# Mutating a minibinder against a DUF4286 family protein

The target is a DUF4286 family protein from Pseudomonadota, possibly just one domain of it.

Target sequence: MGDTKTTLVEFVVQGPAPDEWRMVLVEQGPWAPPLDGHLSRLQDRMYGCVEAALDGQLAERFPQSHGQHVVIQIDCYDLPRREVEEFFDRFSQGVFKYPDYRDALVASPFVKTLRFEIAFDADDRT

Starting binder: GRFRYGDKEVEFAVYIPADISEDDVKLLKKEFIREMKENGKPIFLTEEEVREKLKEVKERRER

Co-folded model of the target and the binder:
Amino acid sequence: MGDTKTTLVEFVVQGPAPDEWRMVLVEQGPWAPPLDGHLSRLQDRMYGCVEAALDGQLAERFPQSHGQHVVIQIDCYDLPRREVEEFFDRFSQGVFKYPDYRDALVASPFVKTLRFEIAFDADDRT
Amino acid sequence: GRFRYGDKEVEFAVYIPADISEDDVKLLKKEFIREMKENGKPIFLTEEEVREKLKEVKERRER
């Protein structure tokens, strides 16, 4: 029952900054219209990552990440850039305006900072 | 739940440790993304399997 709602994080990358951990979500298109369902699914995945960082799921699996910096990174392939970037900007600027997420971030012993990055059709070098 | 959008659980499929260079991380990610698309399913690898894959990818490029 609960396993159908589990968010898959394709990669956990330690570094390149010495105290930084990256939770990498991979989104592979093409996304057929309407985009609403696709964006809602991405939103659920991003909340899953935020919650896993703040409530200690990441630190339980990777104890060295305890109290360090976390980046939630979205690597996008063959997606509609404009619409996805608009959503990403709204999410990343808005999530910690909700009291439960803001208070969890302030109180969390597991994460020092939490930020977001996005890349489209990423070059091997990024 | 404790959060607005629920009590979500997370699975972590592939760990890439700190000693793997940034260029090598990019190689690995490219290879795994290709495999995920071809196989239509996620890839779960141990750290040892990640290192073995990196060795294979680098040998392929040297040819």

All structures and changes in binding described here are predictions, not measurements.

## Trial 1

Glu11His with Tyr15Leu is predicted to be very damaging. In the binder's first strand, His11 keeps the backbone hydrogen bonds to target Thr7 and Val9. In the second, Leu15 gives up tyrosine's packing on target Trp21 and hydrogen bond to Gln14, a plausible cause. The starting design remains the incumbent.

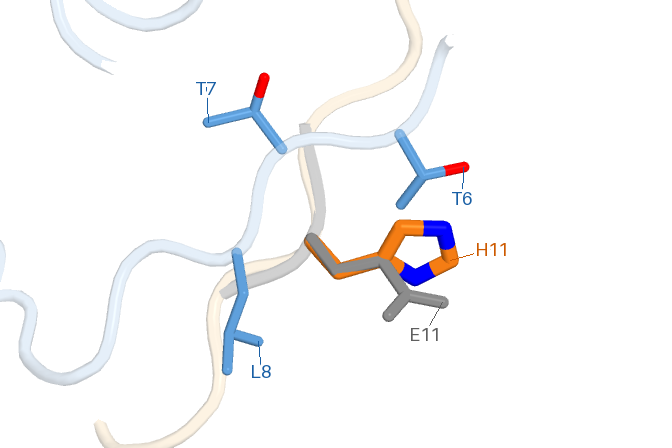
Glu11His near target Thr6, Thr7 and Leu8, with the old side chain gray, the new orange and target residues blue. Dashes in these pictures mark polar contacts in a single prediction; some don't hold up in repeat predictions, and the text doesn't count them.

## Trial 2

Phe3Glu, Glu11Tyr and Val14Met make the binder far less likely to bind, by the model. In the N-terminal loop, Phe3 lies against target Glu51, Asp100, Tyr101 and Ala104, whereas glutamate finds no lasting partner. Both mutated strand positions keep their contacts, but binder Tyr15 loses target Val12. No single culprit is isolated.

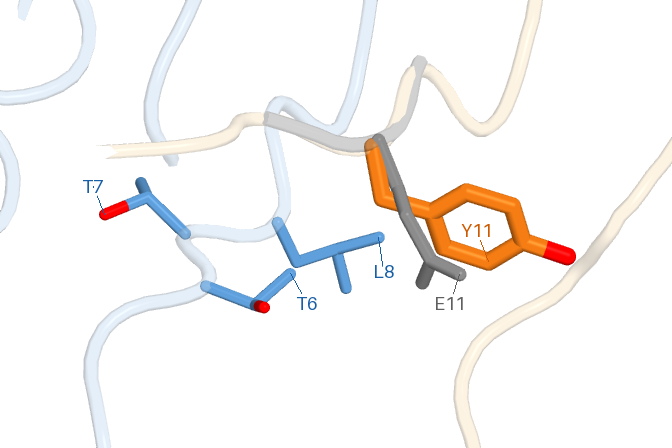
Glu11Tyr beside target Thr6, Thr7 and Leu8.

## Trial 3

Phe3Glu with Tyr15Phe is predicted to be harmless, though no improvement, so the incumbent stays. Phe15 retains the packing on target Val12, Trp21 and Phe62, suggesting that the ring matters more than the hydroxyl. Binder Tyr5 picks up target Glu51 and Asp100, former partners of Phe3. Phe3Glu alone therefore seems insufficient to explain trial 2.

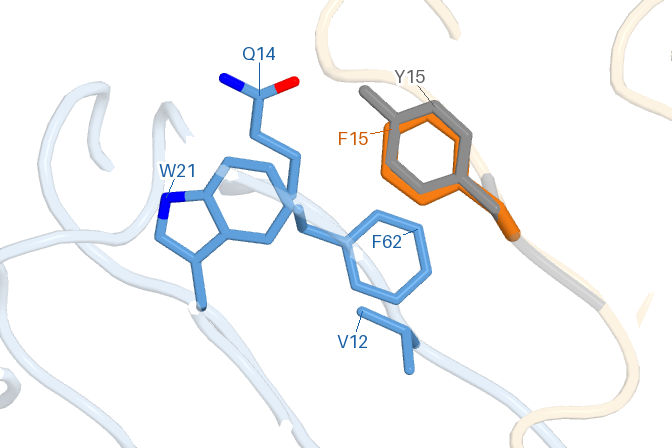
Tyr15Phe among target Val12, Gln14, Trp21 and Phe62.

## Trial 4

The model finds Phe12Val plus Tyr15Gln severely damaging. The complex can no longer be placed reliably, so the new contacts are unknown. Binder Phe12 normally nestles among target Val9, Val12, Met23, Leu58, Arg61 and Phe62. Removing both rings probably leaves this largely hydrophobic surface poorly covered.

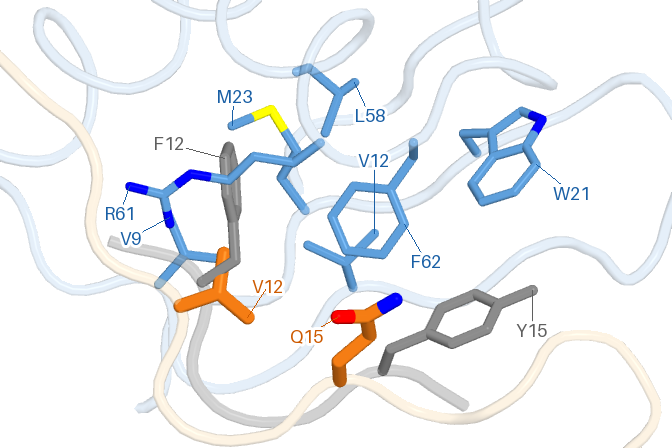
Phe12Val and Tyr15Gln with target Val9, Val12, Trp21, Met23, Leu58, Arg61 and Phe62.

## Trial 5

Phe3Arg, Glu9Asn and Pro17Gln together are predicted to be very harmful. Arg3 only grazes target Tyr47, Asp100 and Tyr101. Asn9 adds backbone pairing with target Lys5, and Gln17, like the loop proline before it, hardly reaches target Gln14. Losing proline's rigidity may matter, but the contacts give no clear explanation.

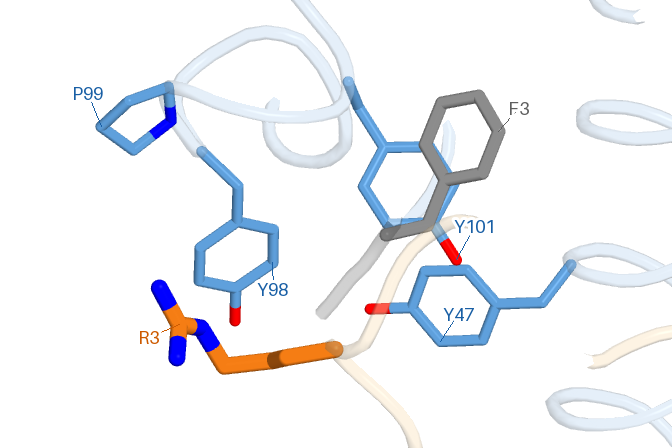
Phe3Arg near target Tyr47, Tyr98, Pro99 and Tyr101, with the old binder overlaid on the new pose.

## Trial 6

Glu11Ile and Phe32Tyr are predicted to be tolerated, without displacing the incumbent. Ile11 preserves the strand pairing and adds hydrophobic contact with target Leu8. On the binder's helix, Tyr32 keeps target Phe11 and reaches Glu10, while binder Ile33 and Met36 respectively lose those partners, perhaps cancelling the gains.

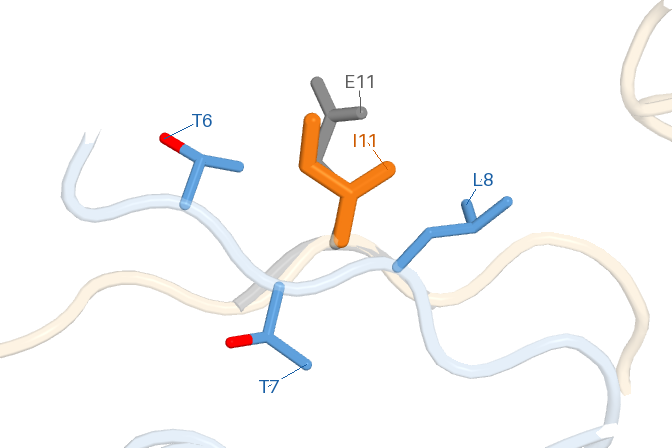
Glu11Ile beside target Thr6, Thr7 and Leu8.

## Trial 7

With Glu11Ile and Tyr15Leu, the binder is less likely to bind, by the model. Ile11 behaves as in trial 6, where it was tolerated, so suspicion falls on Leu15. It again loses target Trp21 and Gln14, suggesting that leucine cannot replace a broad, flat ring here.

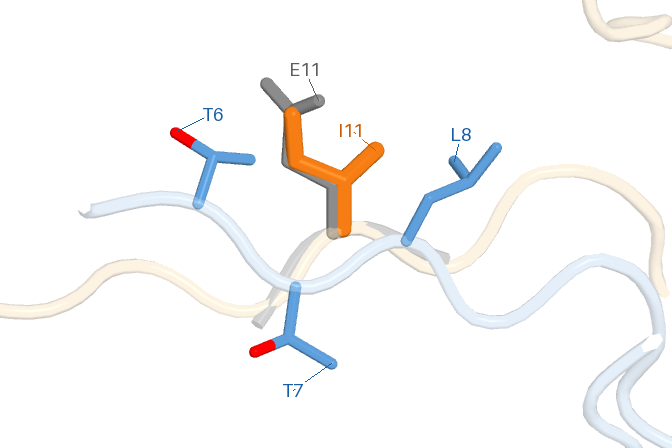
Glu11Ile, in the Leu15 variant, near target Thr6, Thr7 and Leu8.

## Trial 8

Ala13Ile with Ala18Ser is predicted to do substantial harm. Ser18 touches target Gln14 just as alanine does. Ile13, between the binder's strands, newly reaches target Leu8, while binder Phe44 loses Leu8 and Ile33 loses target Phe11. The branched side chain may be crowding out other parts of the binder.

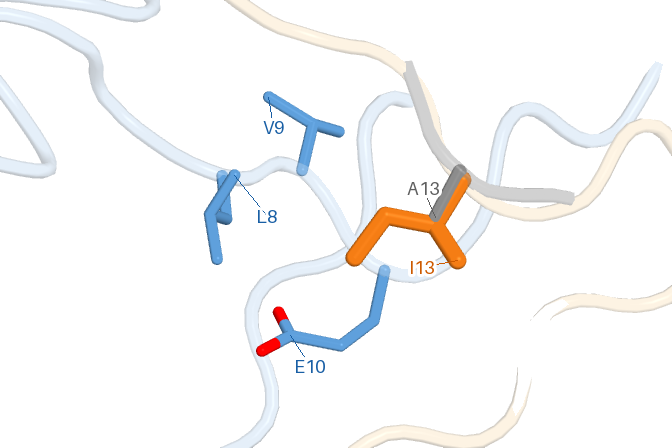
Ala13Ile against target Leu8, Val9 and Glu10.

## Trial 9

Lys8Arg, Lys29Gly and Met36Glu are predicted to be highly damaging. In the first strand, Arg8 approaches the likewise positive target Lys5. In the helix, Gly29 forfeits the salt bridge to target Asp75 and most contact with Phe11, while Glu36 puts negative charge beside target Glu10. Any of these could contribute.

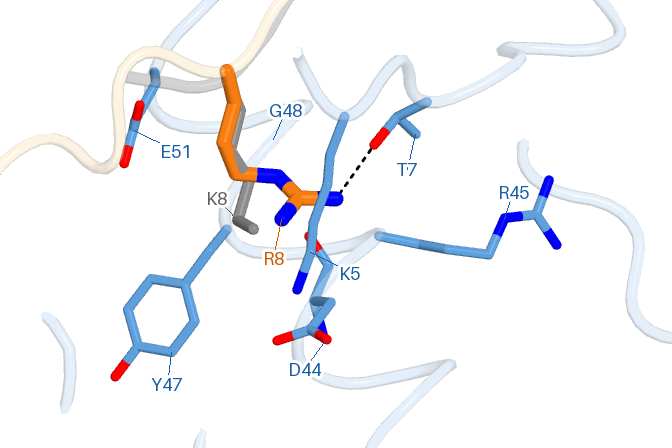
Lys8Arg with target Lys5, Thr7, Asp44, Arg45, Tyr47, Gly48 and Glu51.

## Trial 10

Val10Thr, Glu11Gln and Ala13Gly make the binder more likely to bind, by the model, and this becomes the incumbent. Thr10 trades packing on target Val9 and Gly48 for a side-chain hydrogen bond to Gln57. Gln11 keeps glutamate's contacts without its charge, and Gly13 stays paired with target Val9 while releasing Glu10. Binder Lys8 gains a salt bridge to target Asp55, and binder Glu9 pairs with target Lys5. The strand may sit better, though the credit cannot be divided.

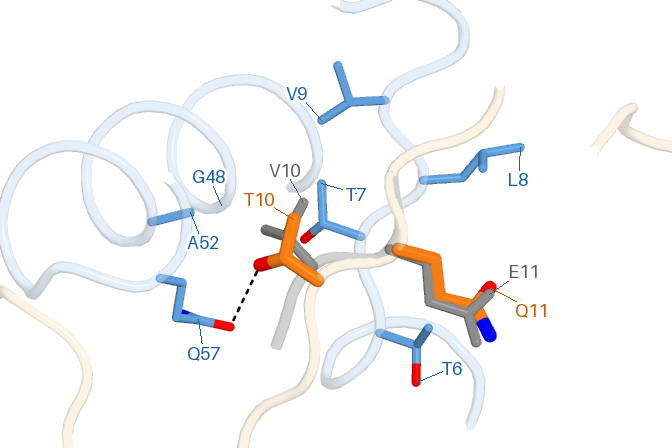
Val10Thr and Glu11Gln with target Thr6, Thr7, Leu8, Val9, Gly48, Ala52 and Gln57.

## Trial 11

Ala18Gly plus Phe32Val is predicted to be advantageous, and both are carried into the new incumbent. Gly18, in the loop after the second strand, replaces packing on target Gln14 with a backbone hydrogen bond, while binder Tyr15 loses its own bond to Gln14. Val32 still touches target Phe11. Smaller side chains may let the binder settle: its Ile16 gains target Phe11, Met36 reaches target Val26, and Lys30 forms a salt bridge with target Asp123.

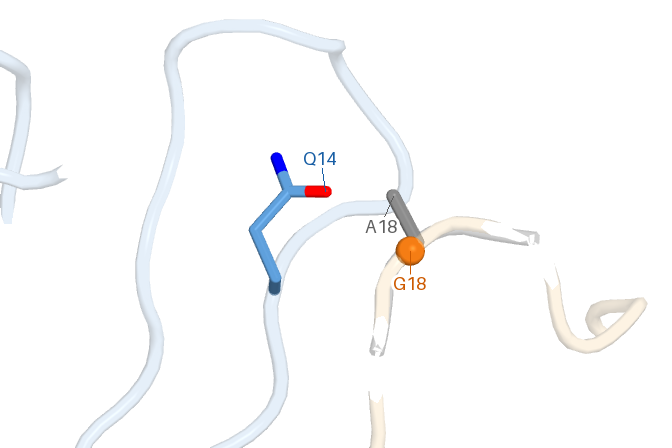
Ala18Gly beside target Gln14.

## Trial 12

Gly1Asn, Gly13Pro and Tyr15Phe are predicted to be harmless, leaving the incumbent in place. Asn1 loses a backbone bond to target Tyr47. Pro13, lacking an amide hydrogen, gives up pairing with target Val9 but rests on Leu8, Val9 and Glu10, which may compensate. Phe15 again preserves the aromatic packing.

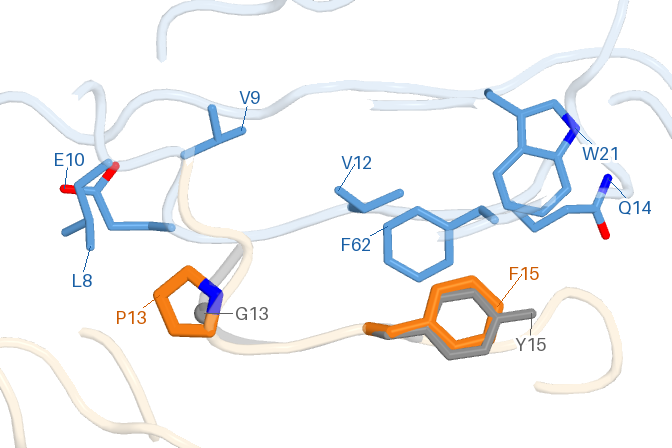
Gly13Pro and Tyr15Phe with target Leu8, Val9, Glu10, Val12, Gln14, Trp21 and Phe62.

## Trial 13

The model rates Gln11Glu, Gly13Val and Lys37Glu as very harmful. Glu11 keeps its strand pairing, helix residue Glu37 still touches target Gln28, and Val13 now meets target Glu10. Binder Lys8 loses its salt bridge to target Asp55. Branching at position 13 is again suspect, as is adding negative charge against an acidic target.

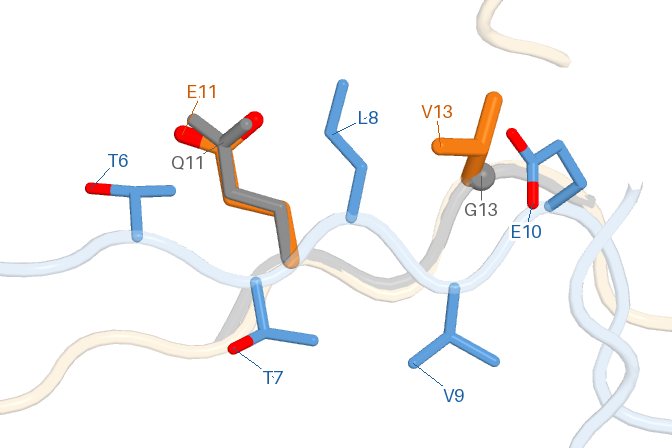
Gln11Glu and Gly13Val along target Thr6 through Glu10.

## Trial 14

Arg2Glu with Phe3Asp is predicted to be tolerated, and the incumbent stands. Neither new residue holds the target, so the backbone bonds to target Tyr101 vanish, along with packing on Glu51, Leu54 and Ala104. This end of the binder apparently contributes less than its contacts suggest.

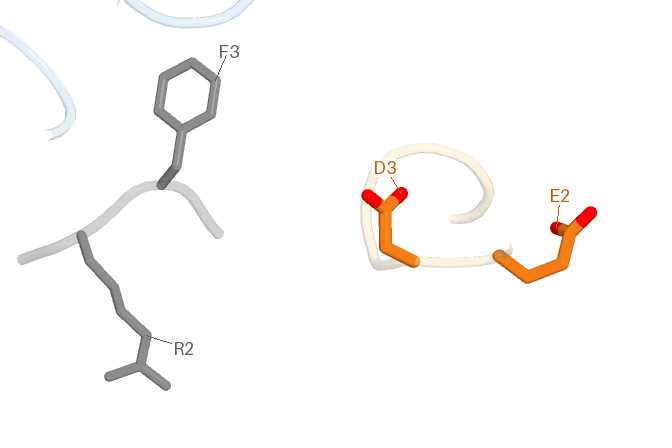
Arg2Glu and Phe3Asp, with the old binder overlaid on the new pose and no target residue near enough to draw.

## Trial 15

Arg2Asn and Val25Ile leave predicted binding essentially unchanged and are not kept. The backbone bond from binder position 2 moves from target Tyr101 to Asp100. In the helix, Ile25 leaves target Thr126 and just brushes Val13. Binder Lys8 loses target Asp55, so that salt bridge appears dispensable.

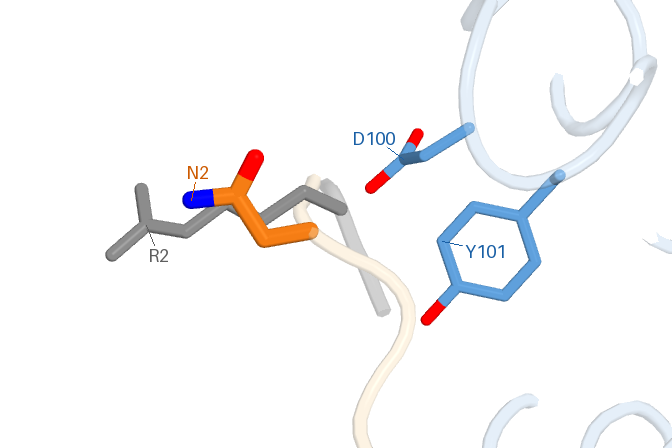
Arg2Asn near target Asp100 and Tyr101.

## Trial 16

Arg4Ser, Asp7Asn and Lys30Met are predicted to be harmless but bring no gain. Ser4 exchanges a salt bridge to target Glu51 for hydrogen bonds to Asp100. Asn7 leaves its pairing with target Asp3 and Lys5 to bond with Thr7, Gly48 and Glu51. Met30 loses target Asp123. These outlying polar contacts seem replaceable.

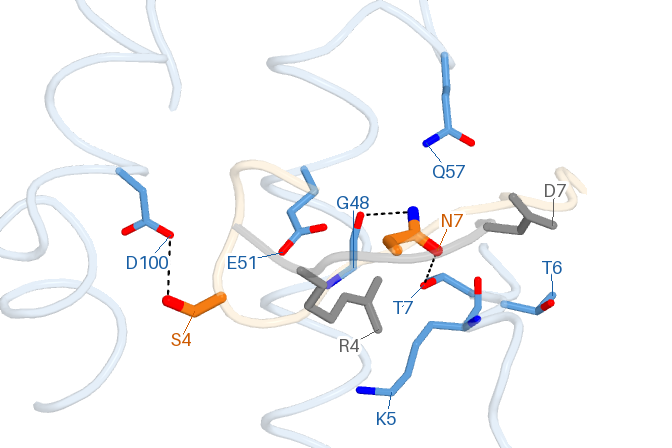
Arg4Ser and Asp7Asn with target Lys5, Thr6, Thr7, Gly48, Glu51, Gln57 and Asp100, the old binder overlaid on the new pose.

## Trial 17

Gly13Ala, Tyr15Arg and Ile33Trp leave the binder much less likely to bind, by the model. Ala13 restores contact with target Glu10. Arg15 bonds to target Gln14 and keeps Trp21 and Phe62, but loses Val12. On the helix, Trp33 abandons target Phe11 and Tyr77 for Gln28. Poorer hydrophobic packing at both sites is a reasonable explanation.

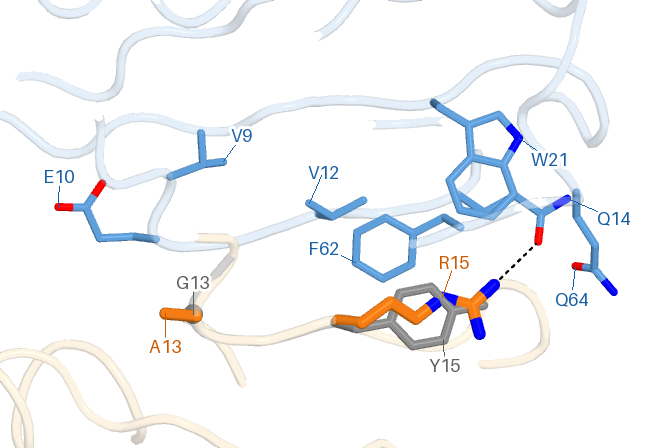
Gly13Ala and Tyr15Arg with target Val9, Glu10, Val12, Gln14, Trp21, Phe62 and Gln64.

## Trial 18

Arg4Glu, Gly13Asn and Ile16Trp are predicted to be severely damaging. Glu4 loses target Glu51, and Asn13 lies against target Glu10. Trp16 loses both packing on target Phe11 and backbone pairing with Gln14, suggesting that its bulk disrupts the second strand.

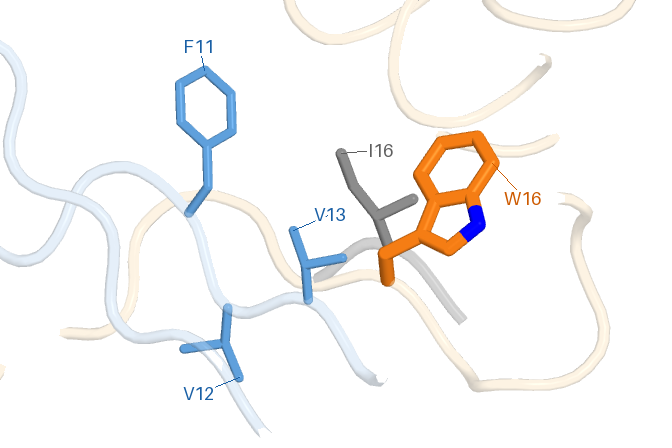
Ile16Trp beside target Phe11, Val12 and Val13.

## The resulting design

The best design is the incumbent from trial 11, carrying Val10Thr, Glu11Gln, Ala13Gly, Ala18Gly and Phe32Val. By the model, it is far more likely to bind than the starting design, and its interface is confidently placed.

Final sequence: GRFRYGDKETQFGVYIPGDISEDDVKLLKKEVIREMKENGKPIFLTEEEVREKLKEVKERRER

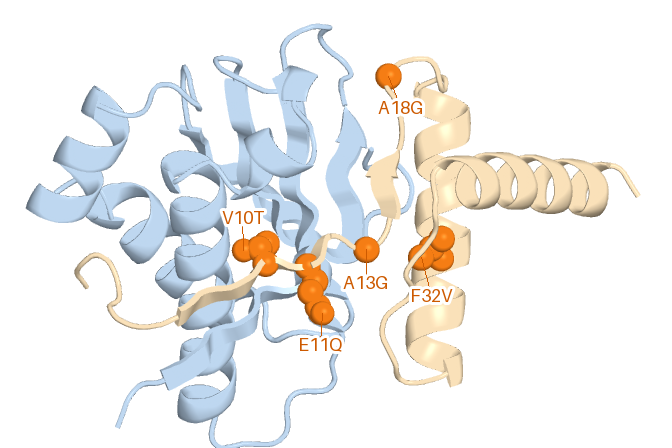
The whole final complex, with the target pale blue, the binder pale orange and side chains that differ from the start as orange spheres.

## What this target wants

The predictions favor a binder whose residues 9 to 16 pair, backbone to backbone, with the target strand from Lys5 to Gln14. Binder Phe12 and an aromatic ring at 15, tyrosine or phenylalanine, cover the hydrophobic surface around target Val12, Trp21, Leu58 and Phe62. Isoleucines at 16 and 33 meet target Phe11, with binder Lys29 reaching target Asp75.

They also favor binder Thr10 facing target Gln57, Gln11, glycines at 13 and 18, and Val32, although these gains come only in groups. Proline is tolerated at 13, and the binder's N-terminal loop and outlying salt bridges look negotiable.

The predictions argue against nonaromatic residues at 12 or 15, valine, isoleucine or asparagine at 13, tryptophan at 16 or 33, glycine at 29 and an acid facing target Glu10. Each appears only alongside other mutations, so these warnings remain inferences.